User: The target is a DUF2250 domain-containing protein from Desulfurococcales: MPKAPTLDEVDIKILKAISEAEAEITCKEISEKTGINVRKIAAKMRKLTKMGLVERIEKGKYKITEEGKAKVS
The starting nanobody, numbered sequentially along its chain, is: QVQLVESGGGLVQSGDSLRLSCTASGRISDRYALGWYRQAPGKRRELVADIYSSRNIEYADSVKGRFTISRDNTKDTVYLQMNSLKPEDTAVYYCNALDIDTLEQYWGKGTQVTVSS

A model of the two together, with the target as the first chain:
């Protein structure tokens, strides 16, 4: 059986940054908070959204889901 | 849709410098991460340098200290300054733009850089 995607250290850093935001957050803002290269954030964002840990509110704006919060609590 | 046009490639000798330019057909302010990739004969395309902002720049290990990426948003242009060129730098160099909102990528046609010994 194929394994579900797992979260690495970079994924967790991104989720924590999104969780700490009071409102929706952009890839640019995540990069500024974490120091992670914005291309890498873009790639991770595709994965985290597909896993249901992050929700894309509109183009370029994201919010953490309850499932995502659980991963970093 | 963004169209990218590279220029500045050519034939140079080992140790020479060369500056590549890539101009976009549309505005490429802070919506885009810009980069240079290269592909040598028989090899996969590889990232050479990426710039989002002055504080968000990455280089391949093989070019660190020799190549400098920069961008001028008023001219919708990204540059690659290539110093101390080696025969191993011979490749077609491609400009890339990543729209950080849509996650779409756009590619130029490429410009040939050939470094003779």
């Amino acid at each position: 059986m194929p394994k579900a995607p797992t979260l690495d250290e970079v994924d967790i850093k991104i989720l924590k940054a999104i969780s700490e935001a009071e409102a929706e957050i952009t890839c640019k803002e995540i990069s500024e908070k974490t120091g992670i290269n914005v291309r890498k954030i873009a790639a991770k964002m595709r994965k985290l959204t597909k896993m249901g840990l992050v929700e894309r509110i509109e183009k370029g704006k994201y919010k953490i889901t309850e499932e995502g919060k659980a991963k970093v609590s | 849709q963004v169209q990218l046009v590279e220029s500045g490639g050519g034939l140079v000798q080992s140790g020479d410098s060369l500056r590549l330019s890539c101009t976009a057909s549309g505005r490429i302010s802070d919506r885009y991460a810009l980069g240079w990739y290269r592909q040598a004969p028989g090899k996969r395309r590889e990232l050479v340098a990426d710039i989002y902002s002055s504080r968000n720049i990455e280089y391949a290990d093989s070019v660190k200290g020799r190549f400098t990426i920069s961008r001028d948003n008023t001219k919708d242009t990204v540059y690659l300054q290539m110093n101390s060129l080696k025969p191993e730098d011979t490749a077609v160099y491609y400009c890339n733009a990543l729209d950080i909102d849509t996650l779409e990528q756009y590619w130029g046609k490429g410009t040939q850089v050939t470094v003779s010994s």
Where do they meet?

Advisor: At a basic patch of the target, including helical K28, V38, R39, A42 and R46, and loop residues N37, K59 and G60. All structures and binding effects here, however plausible, are computed rather than measured. Each mutant is compared with the reference, the best binder so far.

User: Binder A33 in CDR1 hydrogen-bonds to target R39 through its backbone, while D50 in CDR2 salt-bridges R39 and hydrogen-bonds to target N37. Does A33P with D50E strengthen binding?

Advisor: No, predicted binding gets far weaker. No reliable pose emerges. Proline may distort the backbone, or the longer glutamate may overshoot R39.

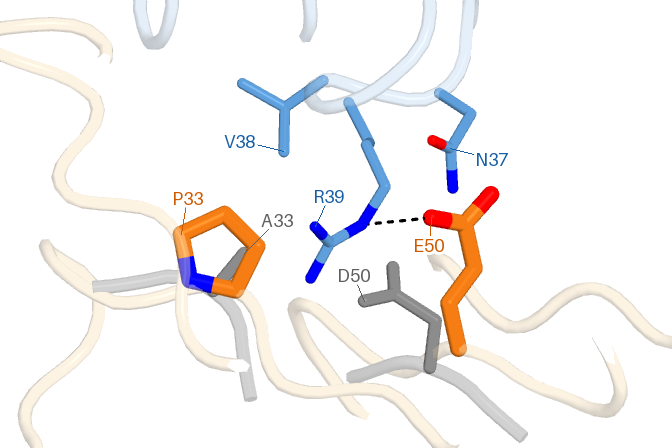
A33P and D50E near target N37, V38 and R39, with old side chains gray, new ones orange and target residues blue. Only one of the repeated predictions is pictured each time, with dashes for its possible hydrogen bonds; the description keeps to bonds found in a majority of the models.

User: CDR3's L98 also rests against target R39. Would a mutant combining D50E and L98F lose grip?

Advisor: Yes, its predicted grip loosens greatly. The pose is uncertain, and either larger side chain could crowd R39.

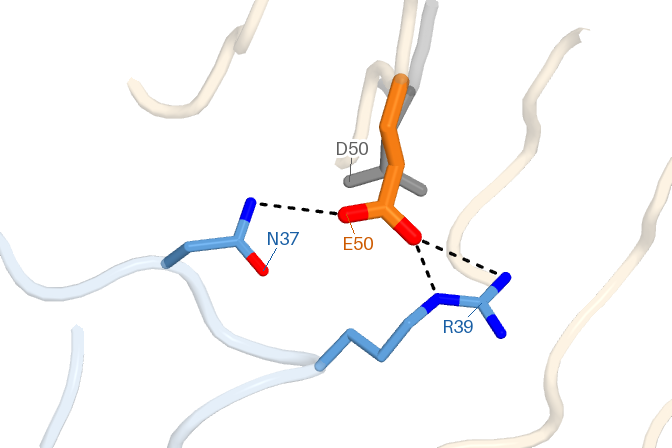
D50E near target N37 and R39.

User: CDR2's Y52 lies against target K28 and V38, and CDR3's L103 against target A42 and R46. Does Y52N with L103F push affinity up or down?

Advisor: Far down, by prediction. No convincing complex forms. Losing the tyrosine ring may matter, but the substitutions cannot be separated.

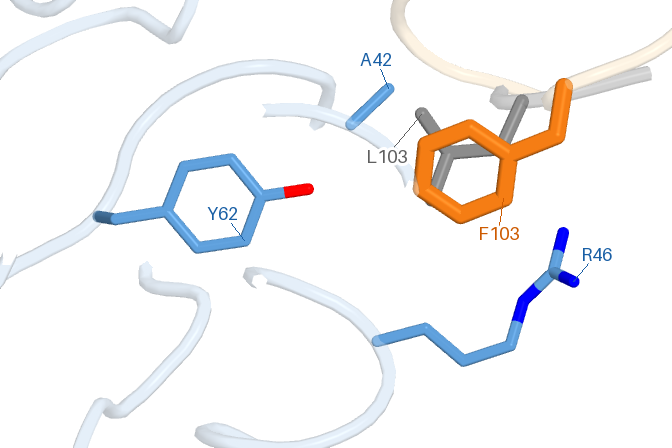
L103F near target A42, R46 and Y62.

User: CDR2's N56 hydrogen-bonds to target S31 and N37, while CDR3's Q105 only grazes R39. Comment on whether N56D with Q105Y favours binding.

Advisor: It favours predicted binding, and both enter the reference. D56 keeps target N37 and adds a hydrogen bond to V38's backbone, while Y105 lies against R46. An acid accepting a backbone bond and a ring against arginine could each help.

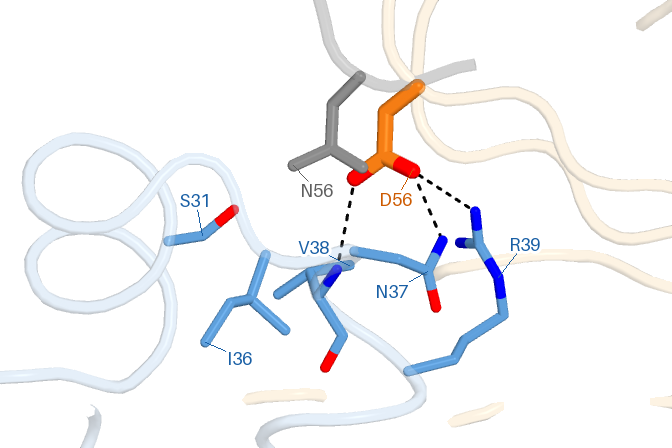
N56D near target S31, N37 and V38.

User: Binder A33 now just brushes target V38 and R39, and CDR2's I51 has no lasting contact. If A33E and I51D were the only differences, would binding remain the same?

Advisor: No, it is expected to decrease sharply. No dependable pose appears. Glutamate may crowd R39, or aspartate may bury a charge in the nanobody.

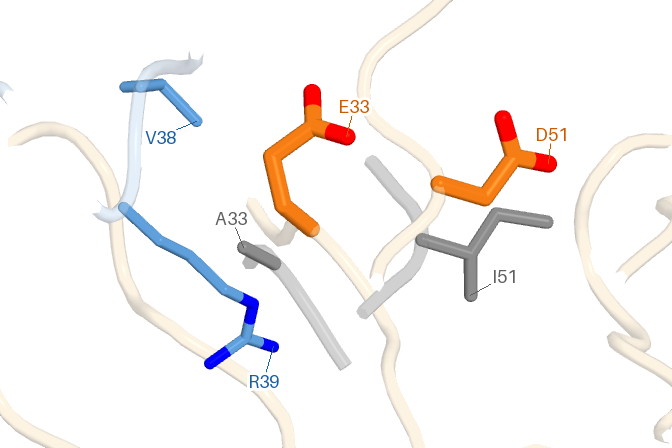
A33E and I51D near target V38 and R39.

User: CDR1's L34 skims target R39, and CDR2's E58 rests on target N37. Does the binder bind better with L34I and E58L?

Advisor: Yes, better in the predictions, so both are carried forward. I34 stays marginal, L58 touches target N37 and K40, and binder L47 and N96 gain contacts with R39. Packing may be closer, though neither substitution is isolated.

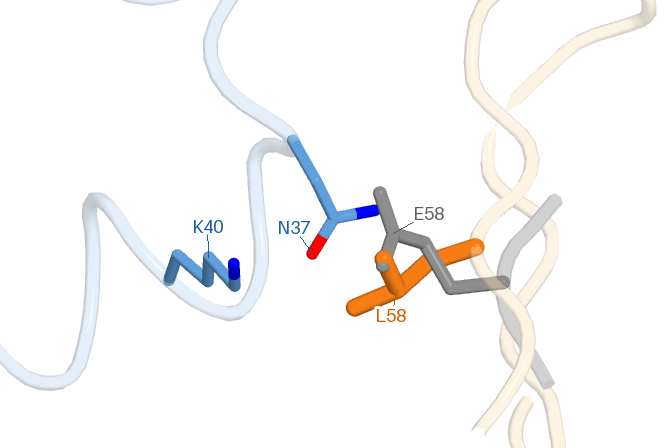
E58L near target N37 and K40.

User: Binder D56 hydrogen-bonds to target S31, N37 and V38's backbone. Does D56W strengthen the hold?

Advisor: No, the modelled hold gets much weaker. Tryptophan lies against target E32 and G35 instead, and binder L58 loses K40. Bulk apparently cannot replace those hydrogen bonds.

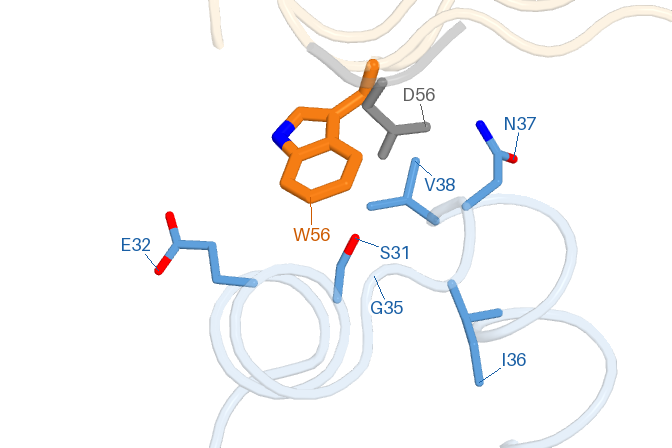
D56W near target E32, G35 and N37.

User: Take D56 again, plus binder L103, which touches target A42 and R46. Would a D56S and L103Q mutant lose grip?

Advisor: Yes, its computed grip loosens considerably. S56 retains only target N37. Q103 hydrogen-bonds to target Y62 but no longer packs against R46. The lost bonds at 56 may outweigh that gain.

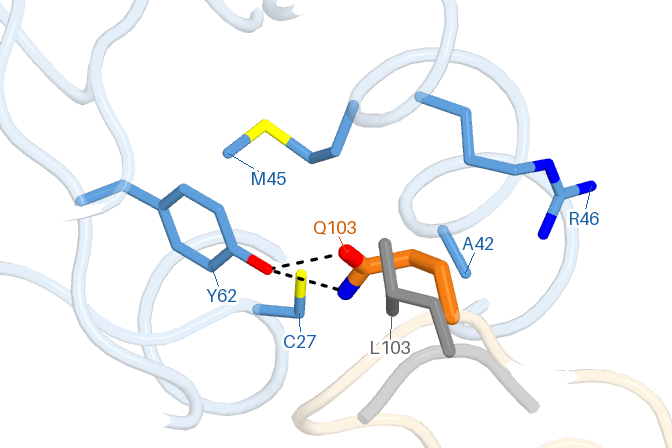
L103Q near target A42, R46 and Y62.

User: Binder N96, at the base of CDR3, hydrogen-bonds to target R39 through side chain and backbone. In your opinion, does N96P move affinity up or down?

Advisor: Down, steeply, in the model. Proline loses contact, the pose shifts, binder A33 and Y37 lose their bonds to R39, and binder R71 approaches that like charge. N96 probably helps seat the arginine.

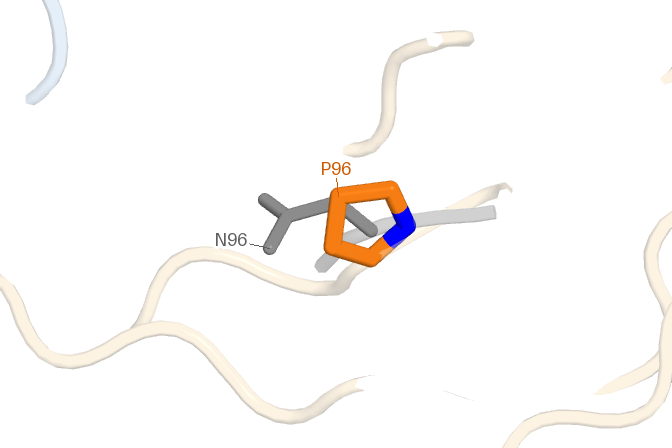
N96P, with the old binder laid onto the new pose and no target residue close enough to draw.

User: Binder I34 hardly reaches target R39, while L103 contacts A42 and R46. Comment on whether I34F with L103F favours binding.

Advisor: It disfavours predicted binding. F103 additionally touches target C27, M45 and Y62, and F34 stays marginal, but binder N96 loses its backbone bond to R39 and Y105 its bond to R46. Either ring might displace its neighbours.

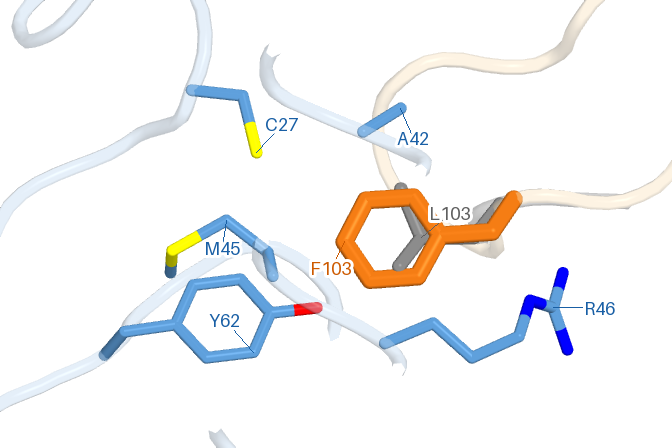
L103F near target C27, M45 and Y62.

User: Binder Y52 covers target K28 and V38. With Y52T as the only difference, would binding stay the same?

Advisor: No, predicted binding falls a long way. Threonine reaches only V38. Binder D30 loses its salt bridge to K28, and D56 its bond to V38's backbone. The ring seems to brace this edge.

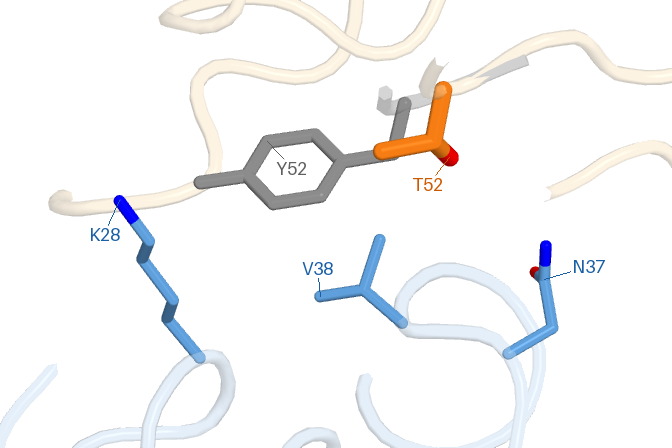
Y52T near target K28 and V38.

User: CDR1's D30 pairs with target K28, and binder L98 packs against R39 and A42. Is binding better with D30S and L98G?

Advisor: No, it is predicted to be far worse. No trustworthy pose remains, plausibly because a charge pair and a hydrophobic contact disappear together.

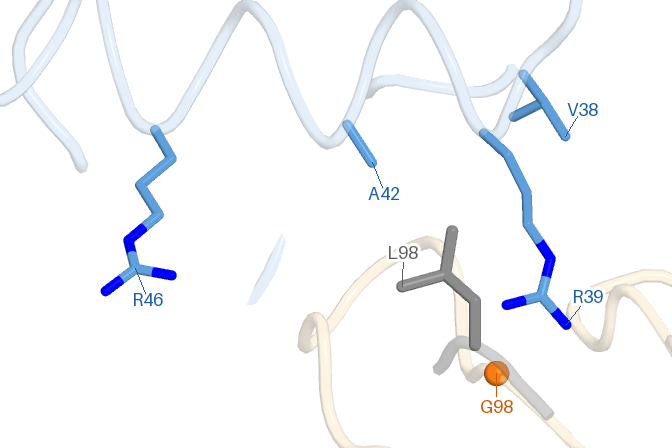
L98G near target R39 and A42.

User: CDR1's G35 grazes target R39, which binder D50 salt-bridges. Does G35R with D50E strengthen binding?

Advisor: No, modelled binding weakens drastically. The placement is unreliable. Arginine could crowd and repel R39, though all the D50E mutants fare poorly, making glutamate suspect without isolating it.

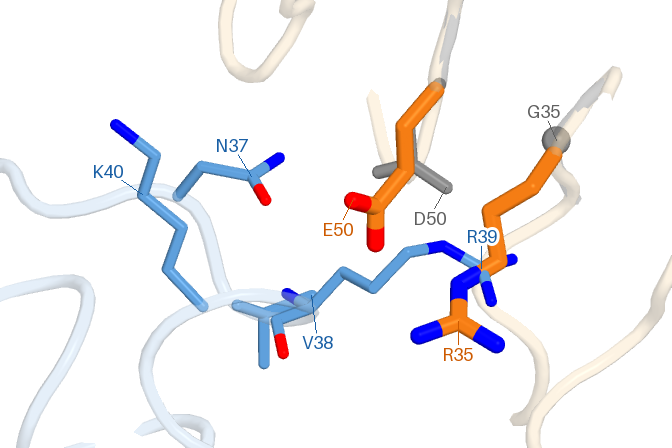
G35R and D50E near target N37 and R39, with the mutant laid onto the earlier design's pose.

User: Binder L58 touches target N37 and K40, and N96 bonds to R39. Would L58Q with N96Y cost grip?

Advisor: Yes, the predicted grip loosens markedly. Q58 only brushes R39, Y96 makes no lasting contact, and binder A33, D50 and Y105 lose hydrogen bonds. Like proline, tyrosine may disrupt the network around R39.

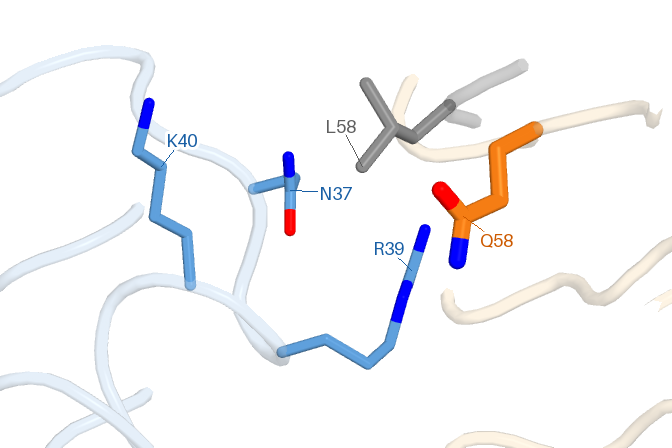
L58Q near target N37, R39 and K40.

User: Binder L103 packs against target A42 and R46, its backbone bonding to R46. Does L103D push affinity up or down?

Advisor: Up, by prediction, and this becomes the reference. D103 keeps the backbone bond, touches target C27 and hydrogen-bonds to Y62. Binder T102 takes over D101's backbone bond to target G60 and E104 reaches K59, although D30 loses K28. Glutamine also reached Y62, alongside D56S, so aspartate's short reach or its charge in these basic surroundings may matter too.

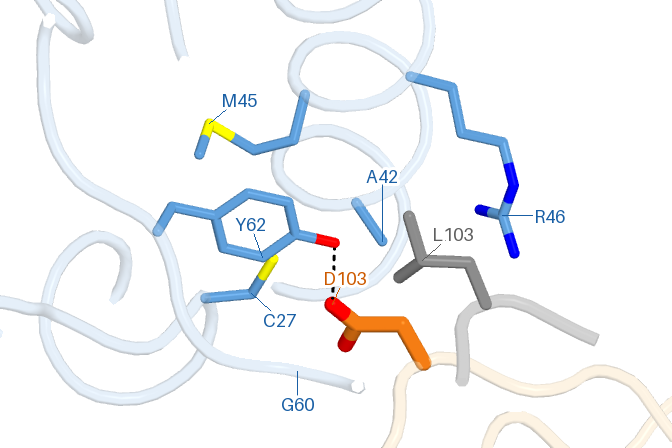
L103D near target C27, R46 and Y62.

User: Binder D56 bonds to target N37 and V38's backbone, and L58 rests on N37. Comment on whether D56E with L58G favours binding.

Advisor: It strongly disfavours computed binding. E56 keeps the V38 bond but not the N37 bond, G58 loses contact, and binder Y52 leaves K28. Extra length, lost packing or both could be responsible.

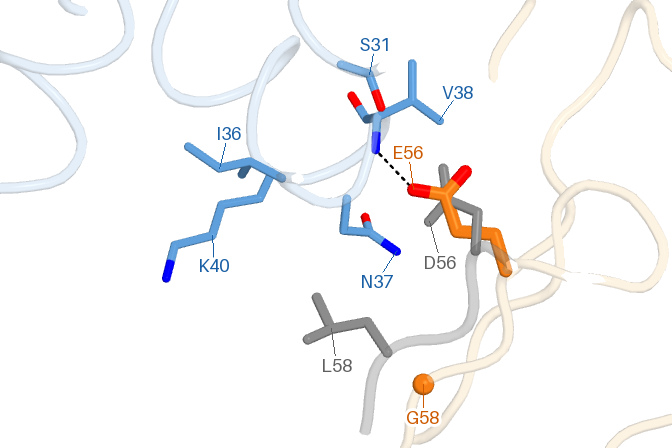
D56E and L58G near target N37 and V38.

User: CDR3's E104 salt-bridges target K59, while Y105 packs against and hydrogen-bonds to R46. With only E104P and Y105S changed, would binding remain the same?

Advisor: No, a large decrease is expected. Neither replacement keeps contact, and binder T102 loses target G60. D103 gains a salt bridge to R46, apparently too little to compensate.

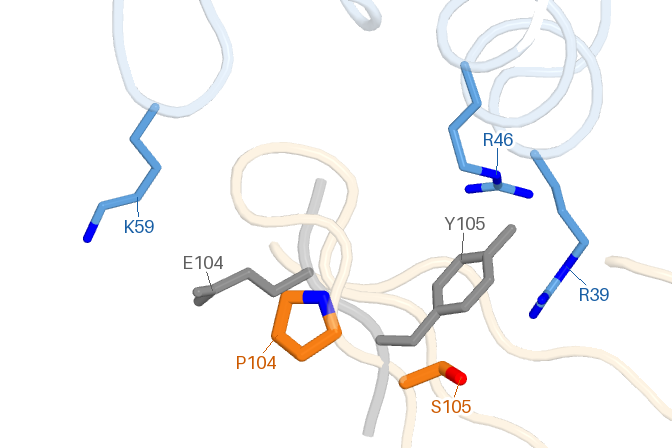
E104P and Y105S near target R46 and K59.

User: CDR3's T102 touches target K59 and bonds backbone to backbone with G60. Does the binder bind better with T102D?

Advisor: No, far worse in the predictions. D102 salt-bridges K59 and binder D103 pairs with R46, but the G60 bond reverts to D101, D103 loses Y62, and E104 stops packing against K59. The loop's arrangement seems to matter more than added charge pairs.

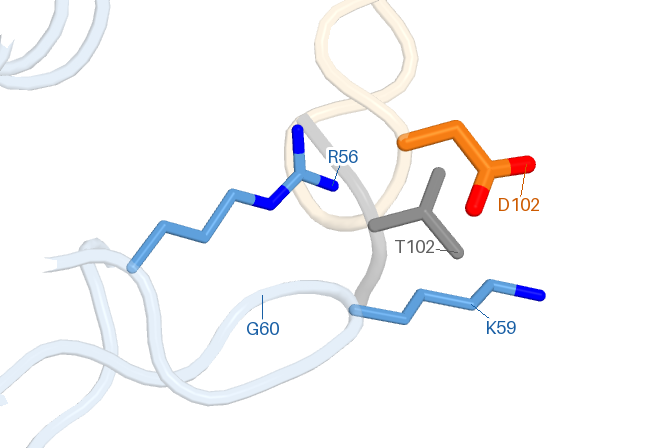
T102D near target K59 and G60.

User: Which design is best overall, and what does this target want?

Advisor: The best carries L34I, N56D, E58L, L103D and Q105Y: QVQLVESGGGLVQSGDSLRLSCTASGRISDRYAIGWYRQAPGKRRELVADIYSSRDILYADSVKGRFTISRDNTKDTVYLQMNSLKPEDTAVYYCNALDIDTDEYYWGKGTQVTVSS

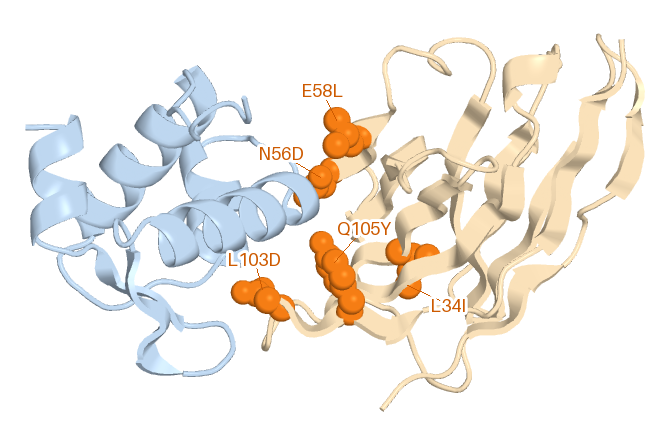
The whole final complex, target pale blue and binder pale orange, with side chains that differ from the start as orange spheres.

Its predicted binding far exceeds the start's, with a confidently modelled interface.

The predictions favour enclosing target R39 with binder D50's short acid, hydrogen bonds from N96, Y37 and A33's backbone, and hydrophobic L47 and L98. Nearby, they favour an aromatic ring at binder 52 over target K28 and V38, and aspartate at 56 and leucine at 58 against target N37. In CDR3, they favour T102 against target G60, aspartate at 103 for Y62, glutamate at 104 for K59 and tyrosine at 105 for R46.

They disfavour proline at 96, bulk at 56, shrinking Y52 and, less certainly, lengthening D50 or crowding R39. Even on this basic surface, an added acid seems useful only where it suits the loop's geometry.